Researcher: The target is a bacterial peptidase S24/S26A/S26B/S26C domain-containing protein.

Target sequence: MGATSERSYAFRMDFLLRKGNPNAMVLMRVAGDSMQPEIMDNDVVLIDQSKKDIIPGKIFAVGFEEAIYLKRIDMIPGKVILKSVNEERYPPISLDAQGDMAEQFRVIGKVIWSGREYR

Starting minibinder: MKKKIKWKARAKRKVSPDIEIAIDMALAMLDMSDDPEIKTFEARDDDGNVAFFTVSGRKLVMREPDGELVMELERLEQ

The two are predicted to dock like this:
Amino acid sequence: MGATSERSYAFRMDFLLRKGNPNAMVLMRVAGDSMQPEIMDNDVVLIDQSKKDIIPGKIFAVGFEEAIYLKRIDMIPGKVILKSVNEERYPPISLDAQGDMAEQFRVIGKVIWSGREYR
Amino acid sequence: MKKKIKWKARAKRKVSPDIEIAIDMALAMLDMSDDPEIKTFEARDDDGNVAFFTVSGRKLVMREPDGELVMELERLEQ
Repeated sequence: MGATSERSYAFRMDFLLRKGNPNAMVLMRVAGDSMQPEIMDNDVVLIDQSKKDIIPGKIFAVGFEEAIYLKRIDMIPGKVILKSVNEERYPPISLDAQGDMAEQFRVIGKVIWSGREYR
Repeated sequence: MKKKIKWKARAKRKVSPDIEIAIDMALAMLDMSDDPEIKTFEARDDDGNVAFFTVSGRKLVMREPDGELVMELERLEQ
């Protein structure tokens, strides 16, 4: 008797995004070097859109200035600090926390996996 | 909606829900890839855990960094 189990996997990500499911996970191909060396250009990130609570040291996808970025987020009194891993080229961005922060940036979701392709 | 690609999976040990998510990610990455020369995916989670996925023809094999086989997947026709 074999001890194998069988199951089928389906590619499900694109449908969930269009339905607006807050627990939906989304894949995004990385363009640019702001998070290198931790996340490189052409890497893929899996973003859990159900996880929007800021956790220091973790990477989030954020909407800022009508674009989507990957950032670490620090919270200090009166300020929100958006940080890249590649700080030499991408200095931290300081935002005023005293107003409506949703007008300044939006947390899209937490990066829970990253993937890198090799030949 | 894109046509669903089905895979047959054979787990070598119990797989946690977080690993199932990594497998789904790897399958989606394969579907996204335009480069037939891709042979390996390296996946990292937000705690620094790493898994390796190797592609050979219609098979995808998941291993831990120490080389331990975790799961084999084979693409089904249709």

Modeller: The structures and binding effects, however plausible, are computed rather than measured.

Researcher: The first step is E20D/A22R/K39I/M71L. Binder Ala22 rests against target Trp113, and Lys39 pairs backbones with Tyr118 and touches Arg119. Met71 grazes Tyr9, while Glu20 has no regular partner. Does this cost predicted binding?

Modeller: Yes, a great deal, and no reliable pose emerges. Arginine may crowd the target's Trp113, but the four effects cannot be separated. The starting design remains our template, the best so far.

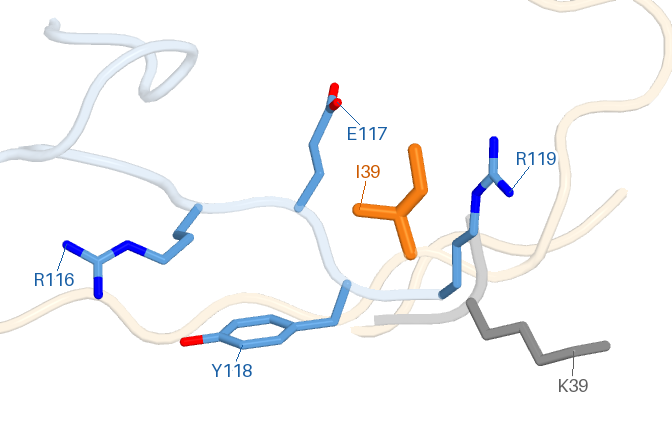
K39I near target Arg116 to Arg119, overlaid on the template's pose, with the old side chain gray, the new one orange and target residues blue. In every panel, a dashed line is a polar contact in that particular model; only those that persist from model to model count as bonds in the text.

Researcher: Next is M1E/A28G/D35E/D46S. Binder Met1 has no lasting contact, Ala28 brushes target Leu27, and Asp35 forms a salt bridge with Arg119. Asp46 forms one with Lys110 and makes backbone hydrogen bonds to Lys58 and Ile112. How would binding shift?

Modeller: It is predicted to weaken sharply, leaving the pose uncertain. Serine cannot keep the salt bridge, and glycine may loosen the binder's helix, though neither is tested alone.

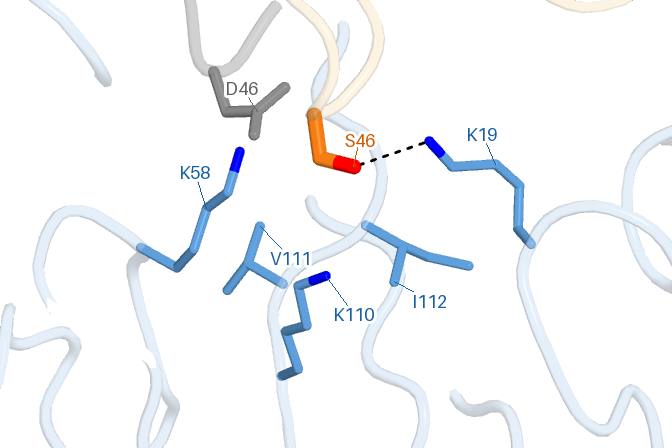
D46S beside target Lys58, Lys110 and Ile112.

Researcher: Binder Lys8, in the first strand, has no consistent target contact. Is K8P expected to keep, gain or lose binding?

Modeller: Likely to lose it heavily, with no dependable pose. Proline lacks the backbone NH used in strand pairing, so it may damage the binder's own fold.

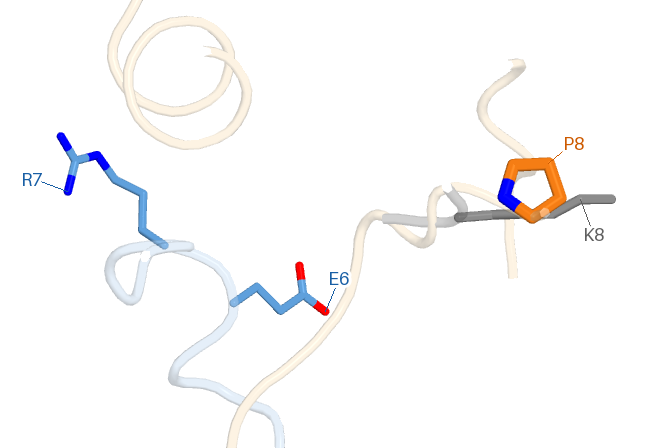
K8P with target Glu6 and Arg7.

Researcher: I21S replaces a binder helix residue lying against target Met25. Claim: variant and template are predicted to bind about equally. True or false?

Modeller: True. Ser21 touches target Phe15 instead, while binder Met29 leaves Val44 and Glu42 stops packing against Tyr118. A large hydrophobic side chain seems dispensable at 21. The template stays.

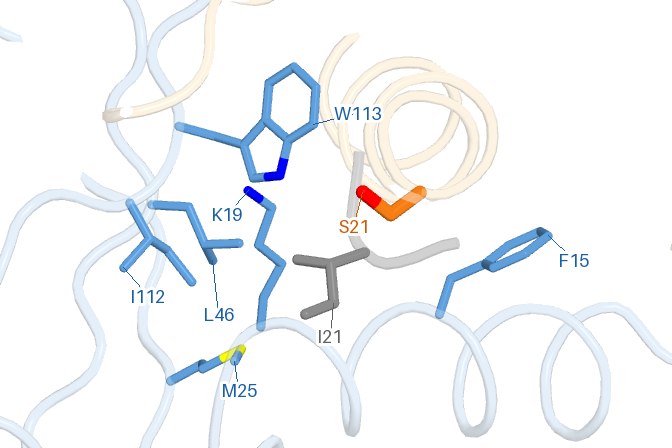
I21S among target Phe15, Met25 and Trp113.

Researcher: Binder Met32, further along the helix, touches target Val44. Does M32Q cost anything?

Modeller: No, predicted binding holds, though the pose moves. Gln32 meets target Leu27. Binder Asp24 and Met25 reach Phe15, and Met29 reaches Trp113, while Ala22 loses Trp113 and Met25 loses Leu27 and Ser114. These exchanges may cancel out. The template keeps methionine.

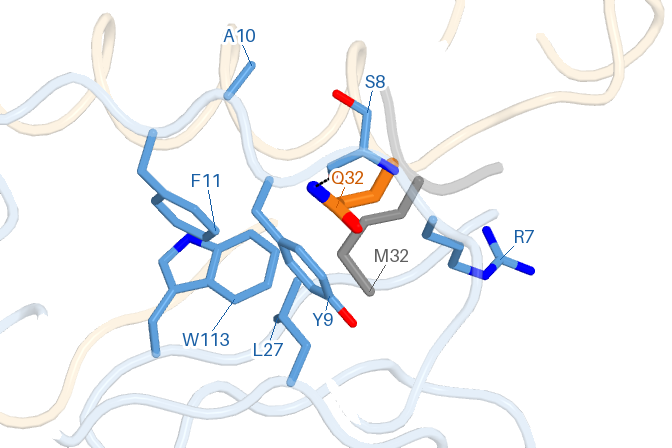
M32Q near target Tyr9, Phe11 and Leu27.

Researcher: Consider W7Y/I38Q/E42K/L73Q. Binder Leu73 touches target Tyr9, which Trp7 only skims, and Ile38 lies against Glu117 and Tyr118. Glu42 pairs backbones with Arg116 and hydrogen-bonds to Tyr118. What would happen to binding?

Modeller: It would likely fall steeply, and no pose is convincing. Lysine may be repelled by target Arg116, but two hydrophobic side chains also turn polar, so the cause is open.

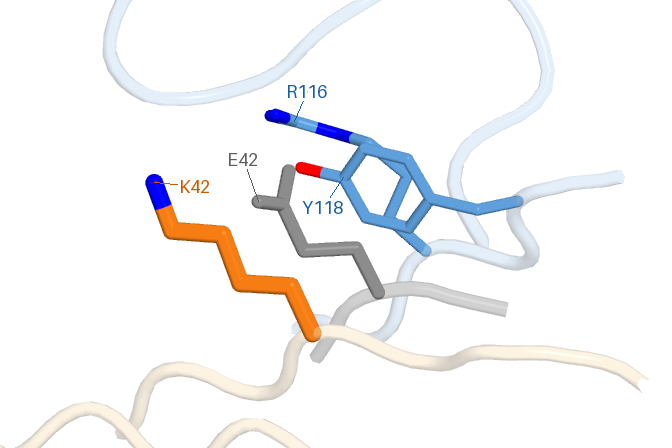
E42K beside target Arg116 and Tyr118.

Researcher: In R10M/F41Y, binder Arg10 has no regular partner, and Phe41 sits against target Glu117. Should we expect binding to hold, rise or fall?

Modeller: The prediction is a large fall, without a trustworthy pose. Tyrosine's hydroxyl may fit poorly at 41, or the binder may need Arg10 internally. The contacts do not settle it.

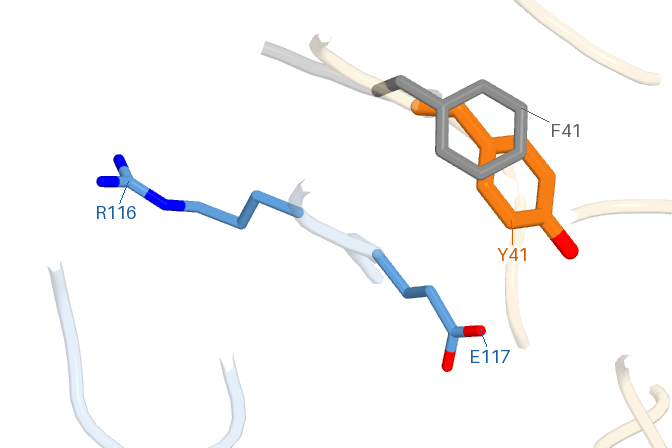
F41Y next to target Arg116 and Glu117.

Researcher: M32T revisits the binder methionine that touches target Val44. Claim: predicted binding matches the template's. True or false?

Modeller: False; it is computed to be far weaker, with an unresolved pose. Glutamine is tolerated, so polarity alone is an unlikely cause. Threonine is shorter and branches near the backbone, which may compromise both reach and helix stability.

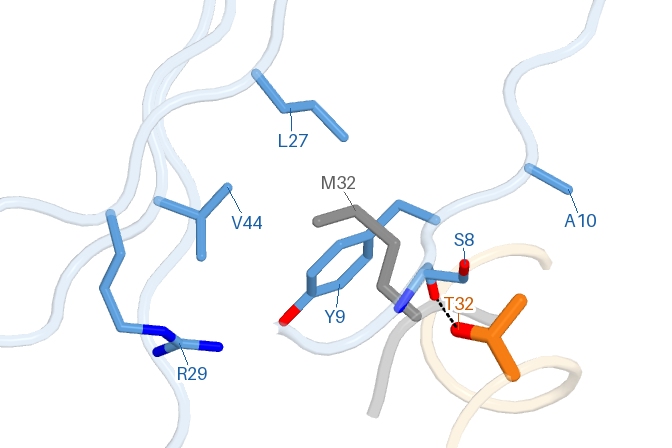
M32T near target Leu27, Arg29 and Val44.

Researcher: A11K/E42R changes binder Ala11, which has no steady contact, and Glu42, the partner of target Arg116 and Tyr118. Is there a cost?

Modeller: Yes, a large predicted loss, with no clear placement. A positive charge again faces target Arg116, which suggests repulsion, although Lys11 could also disturb the binder's fold.

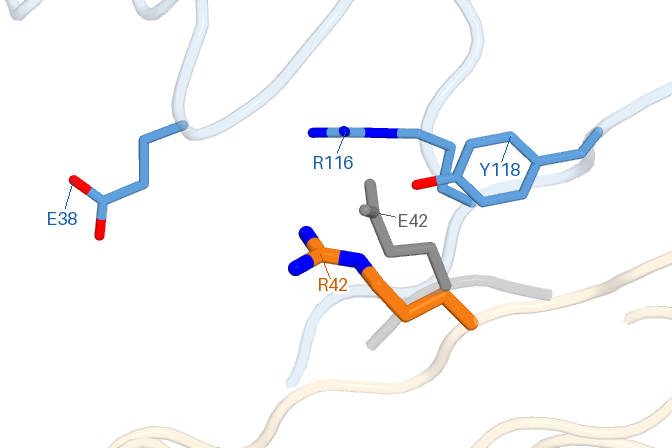
E42R with target Glu38, Arg116 and Tyr118.

Researcher: How would binding shift with D35L, at the binder's loop aspartate that forms a salt bridge with target Arg119?

Modeller: It would probably weaken greatly, and the pose becomes unreliable. Leucine cannot pair with the arginine's charge, and may also suit this loop less well than aspartate.

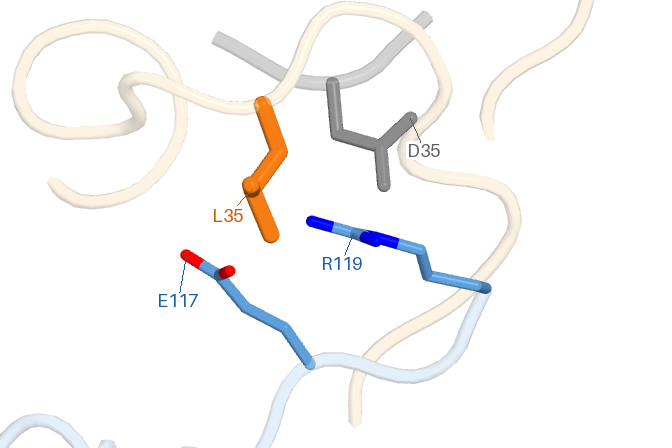
D35L near target Glu117 and Arg119.

Researcher: Take S33A/A43Q. Binder Ser33 grazes target Glu117, and Ala43, on the second strand, touches Trp113. Is binding expected to be kept, gained or lost?

Modeller: Likely lost, plainly but less severely than in the earlier losses. The pose is doubtful. A polar amide may sit badly against the target's tryptophan, though S33A could contribute.

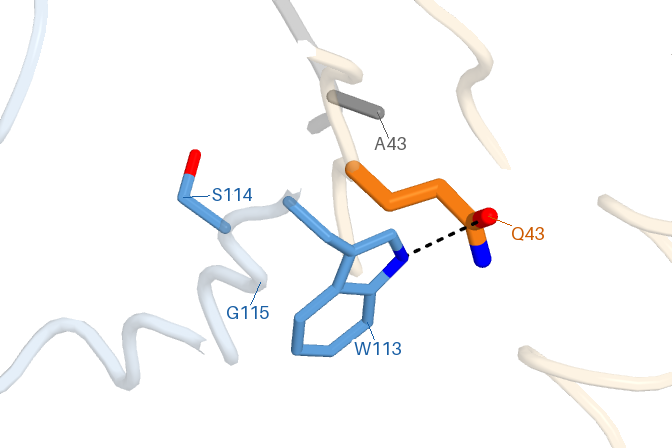
A43Q beside target Trp113, Ser114 and Gly115.

Researcher: A22T/E42W alters binder Ala22, against target Trp113, and Glu42, against Arg116 and Tyr118. Claim: predicted binding is unchanged. True or false?

Modeller: False; it is predicted to be much worse, with no credible pose. Tryptophan is neutral, so repulsion cannot cover every result at 42. Losing glutamate's charge and hydrogen bond might, but each replacement comes with other mutations, here a branched residue in the helix.

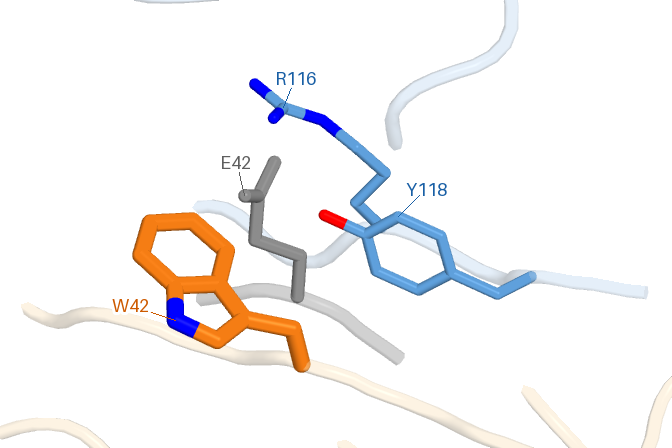
E42W beside target Arg116 and Tyr118.

Researcher: Binder Met29 reaches from the helix to target Val44 and Gly115. Does M29Q carry a penalty?

Modeller: Yes, modelled binding drops sharply and no firm pose remains. Glutamine is similar in size, so the likely problem is a polar group in a hydrophobic patch.

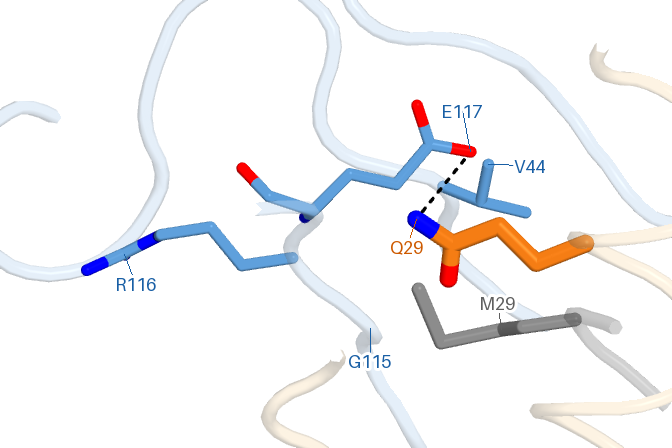
M29Q near target Val44 and Gly115.

Researcher: Now M25F/A43L. Binder Met25 nestles among target Leu27, Val44, Leu46, Trp113 and Ser114, and Ala43 touches Trp113. Which way would binding move?

Modeller: It would probably strengthen clearly. Phe25 keeps those partners and adds target Val45 and Gly115, while Leu43 retains Trp113 and also reaches Gly115. The larger hydrophobic side chains plausibly fill the patch better, though this step cannot divide the credit. This becomes the template.

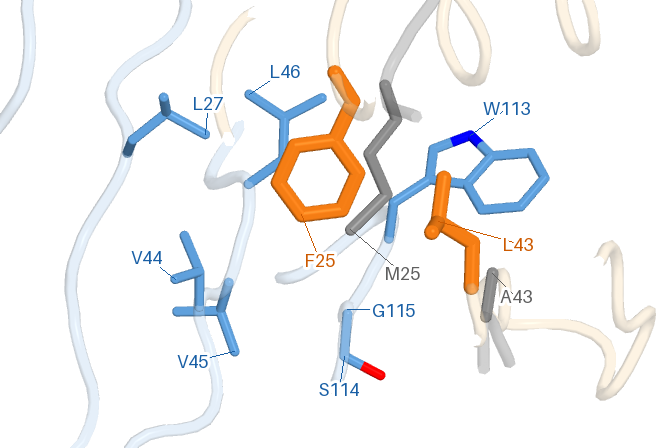
M25F/A43L against target Leu27, Val44 to Leu46 and Trp113 to Gly115.

Researcher: Binder Ile23 touches target Tyr9 in the starting design but has no steady partner in this template. Is I23V expected to keep, gain or lose binding?

Modeller: Likely to gain it. Val23 has no steady partner either, so contacts do not explain the improvement. The mutation is carried forward.

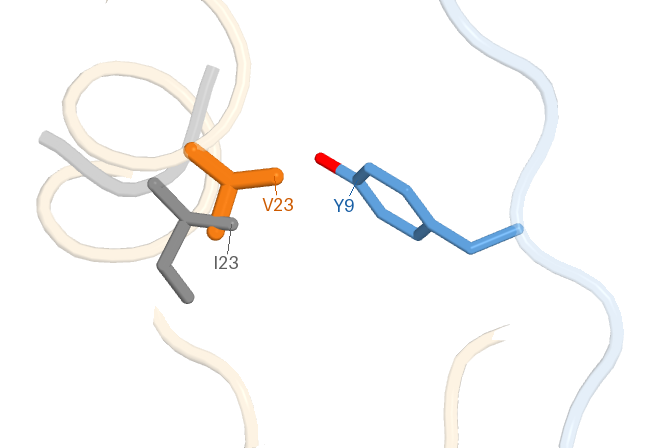
I23V with target Tyr9.

Researcher: K2S changes a lysine near the binder's N-terminus with no lasting target contact. Claim: predicted binding stays about level. True or false?

Modeller: True. Serine also makes no lasting contact, consistent with a position outside the interface. The template keeps Lys2.

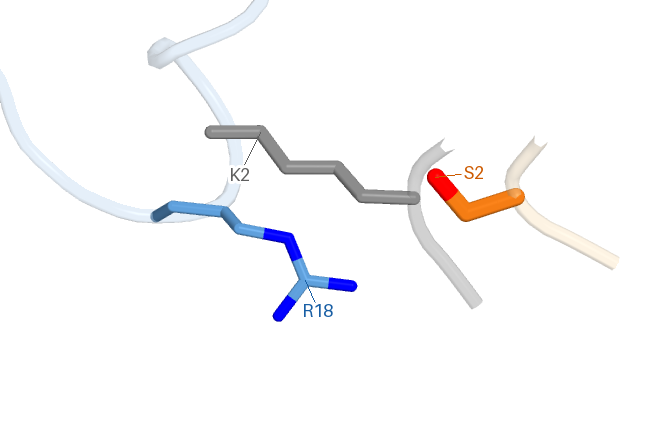
K2S and target Arg18, with the old binder overlaid on the new pose.

Researcher: In K12R/D31S/D45S/D47E, binder Lys12 and Asp31 have no regular partners, Asp45 touches target Trp113, and Asp47 forms a salt bridge with Lys58. Do we give up any binding?

Modeller: No, predicted binding improves, and all four enter the template. Ser45 still touches target Trp113, but Arg12, Ser31 and Glu47 make no steady contacts. The salt bridge goes, as does a contact between binder Met29 and target Arg116. Removing charge beside the tryptophan may help, but no mutation is isolated.

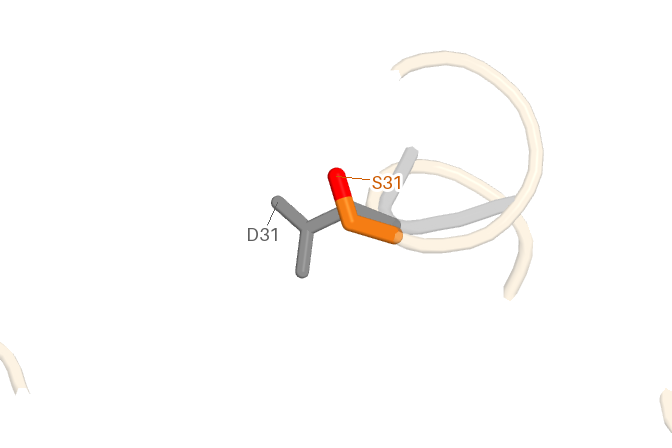
D31S, with the old binder overlaid on the new pose and no target residue close enough to draw.

Researcher: F25M restores methionine where binder Phe25 contacts target Leu27, Val44 to Leu46 and Trp113 to Gly115. How would binding respond?

Modeller: It would probably stay about the same. The pose shifts, and Met25 keeps every partner except target Gly115. The ring seems unnecessary in this background, which hints that Leu43 matters more in the earlier gain. The template keeps Phe25.

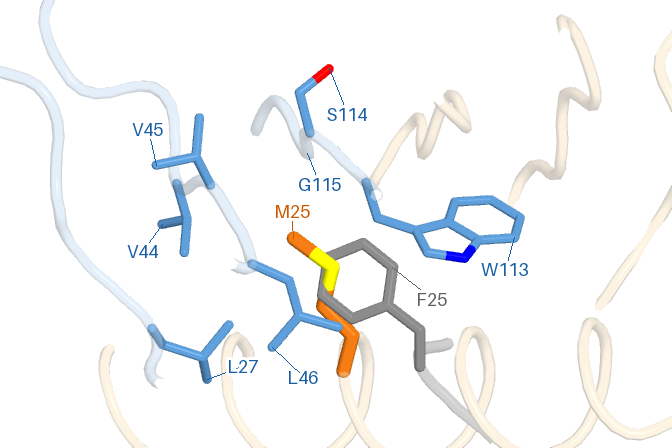
F25M among target Leu27, Val44, Leu46 and Trp113.

Researcher: Which design is best overall?

Modeller: The one carrying K12R/I23V/M25F/D31S/A43L/D45S/D47E. It has a confidently modelled interface and is predicted to bind far better than the start.

Final sequence: MKKKIKWKARARRKVSPDIEIAVDFALAMLSMSDDPEIKTFELRSDEGNVAFFTVSGRKLVMREPDGELVMELERLEQ

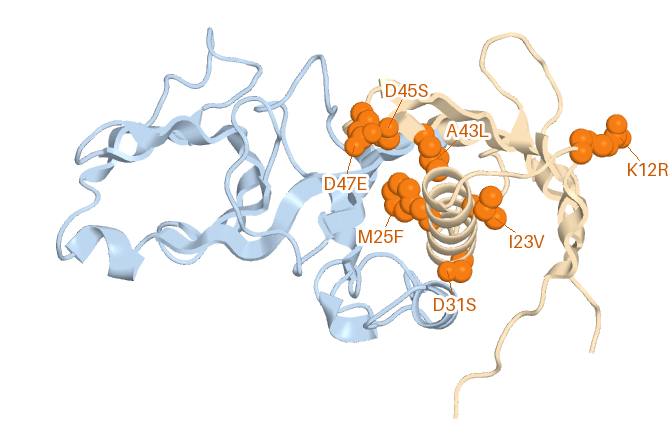
The final complex, with the target pale blue, the binder pale orange and side chains that differ from the start as orange spheres.

Researcher: What does this target want from a binder?

Modeller: The predictions favor a strand that pairs with the target's backbone, beside a helix that covers its hydrophobic patch. Binder Lys39, Thr40, Glu42, Arg44 and Asp46 make backbone hydrogen bonds along target Ile112, Ser114, Arg116 and Tyr118.

Over target Leu27, Val44, Leu46, Trp113 and Gly115, they favor phenylalanine or methionine at binder position 25, methionine at 29, leucine at 43, and a long side chain, methionine or glutamine, at 32. Ala22, Phe41, Glu42 and Asp46, with its salt bridge to target Lys110, are prudent to keep, though they change only in combinations. Aspartate is favored over leucine at 35, even though its salt bridge is absent from the final model.

The predictions argue against glutamine at 29 and possibly 43, threonine at 32, and proline at 8, where the binder's own fold is probably at stake.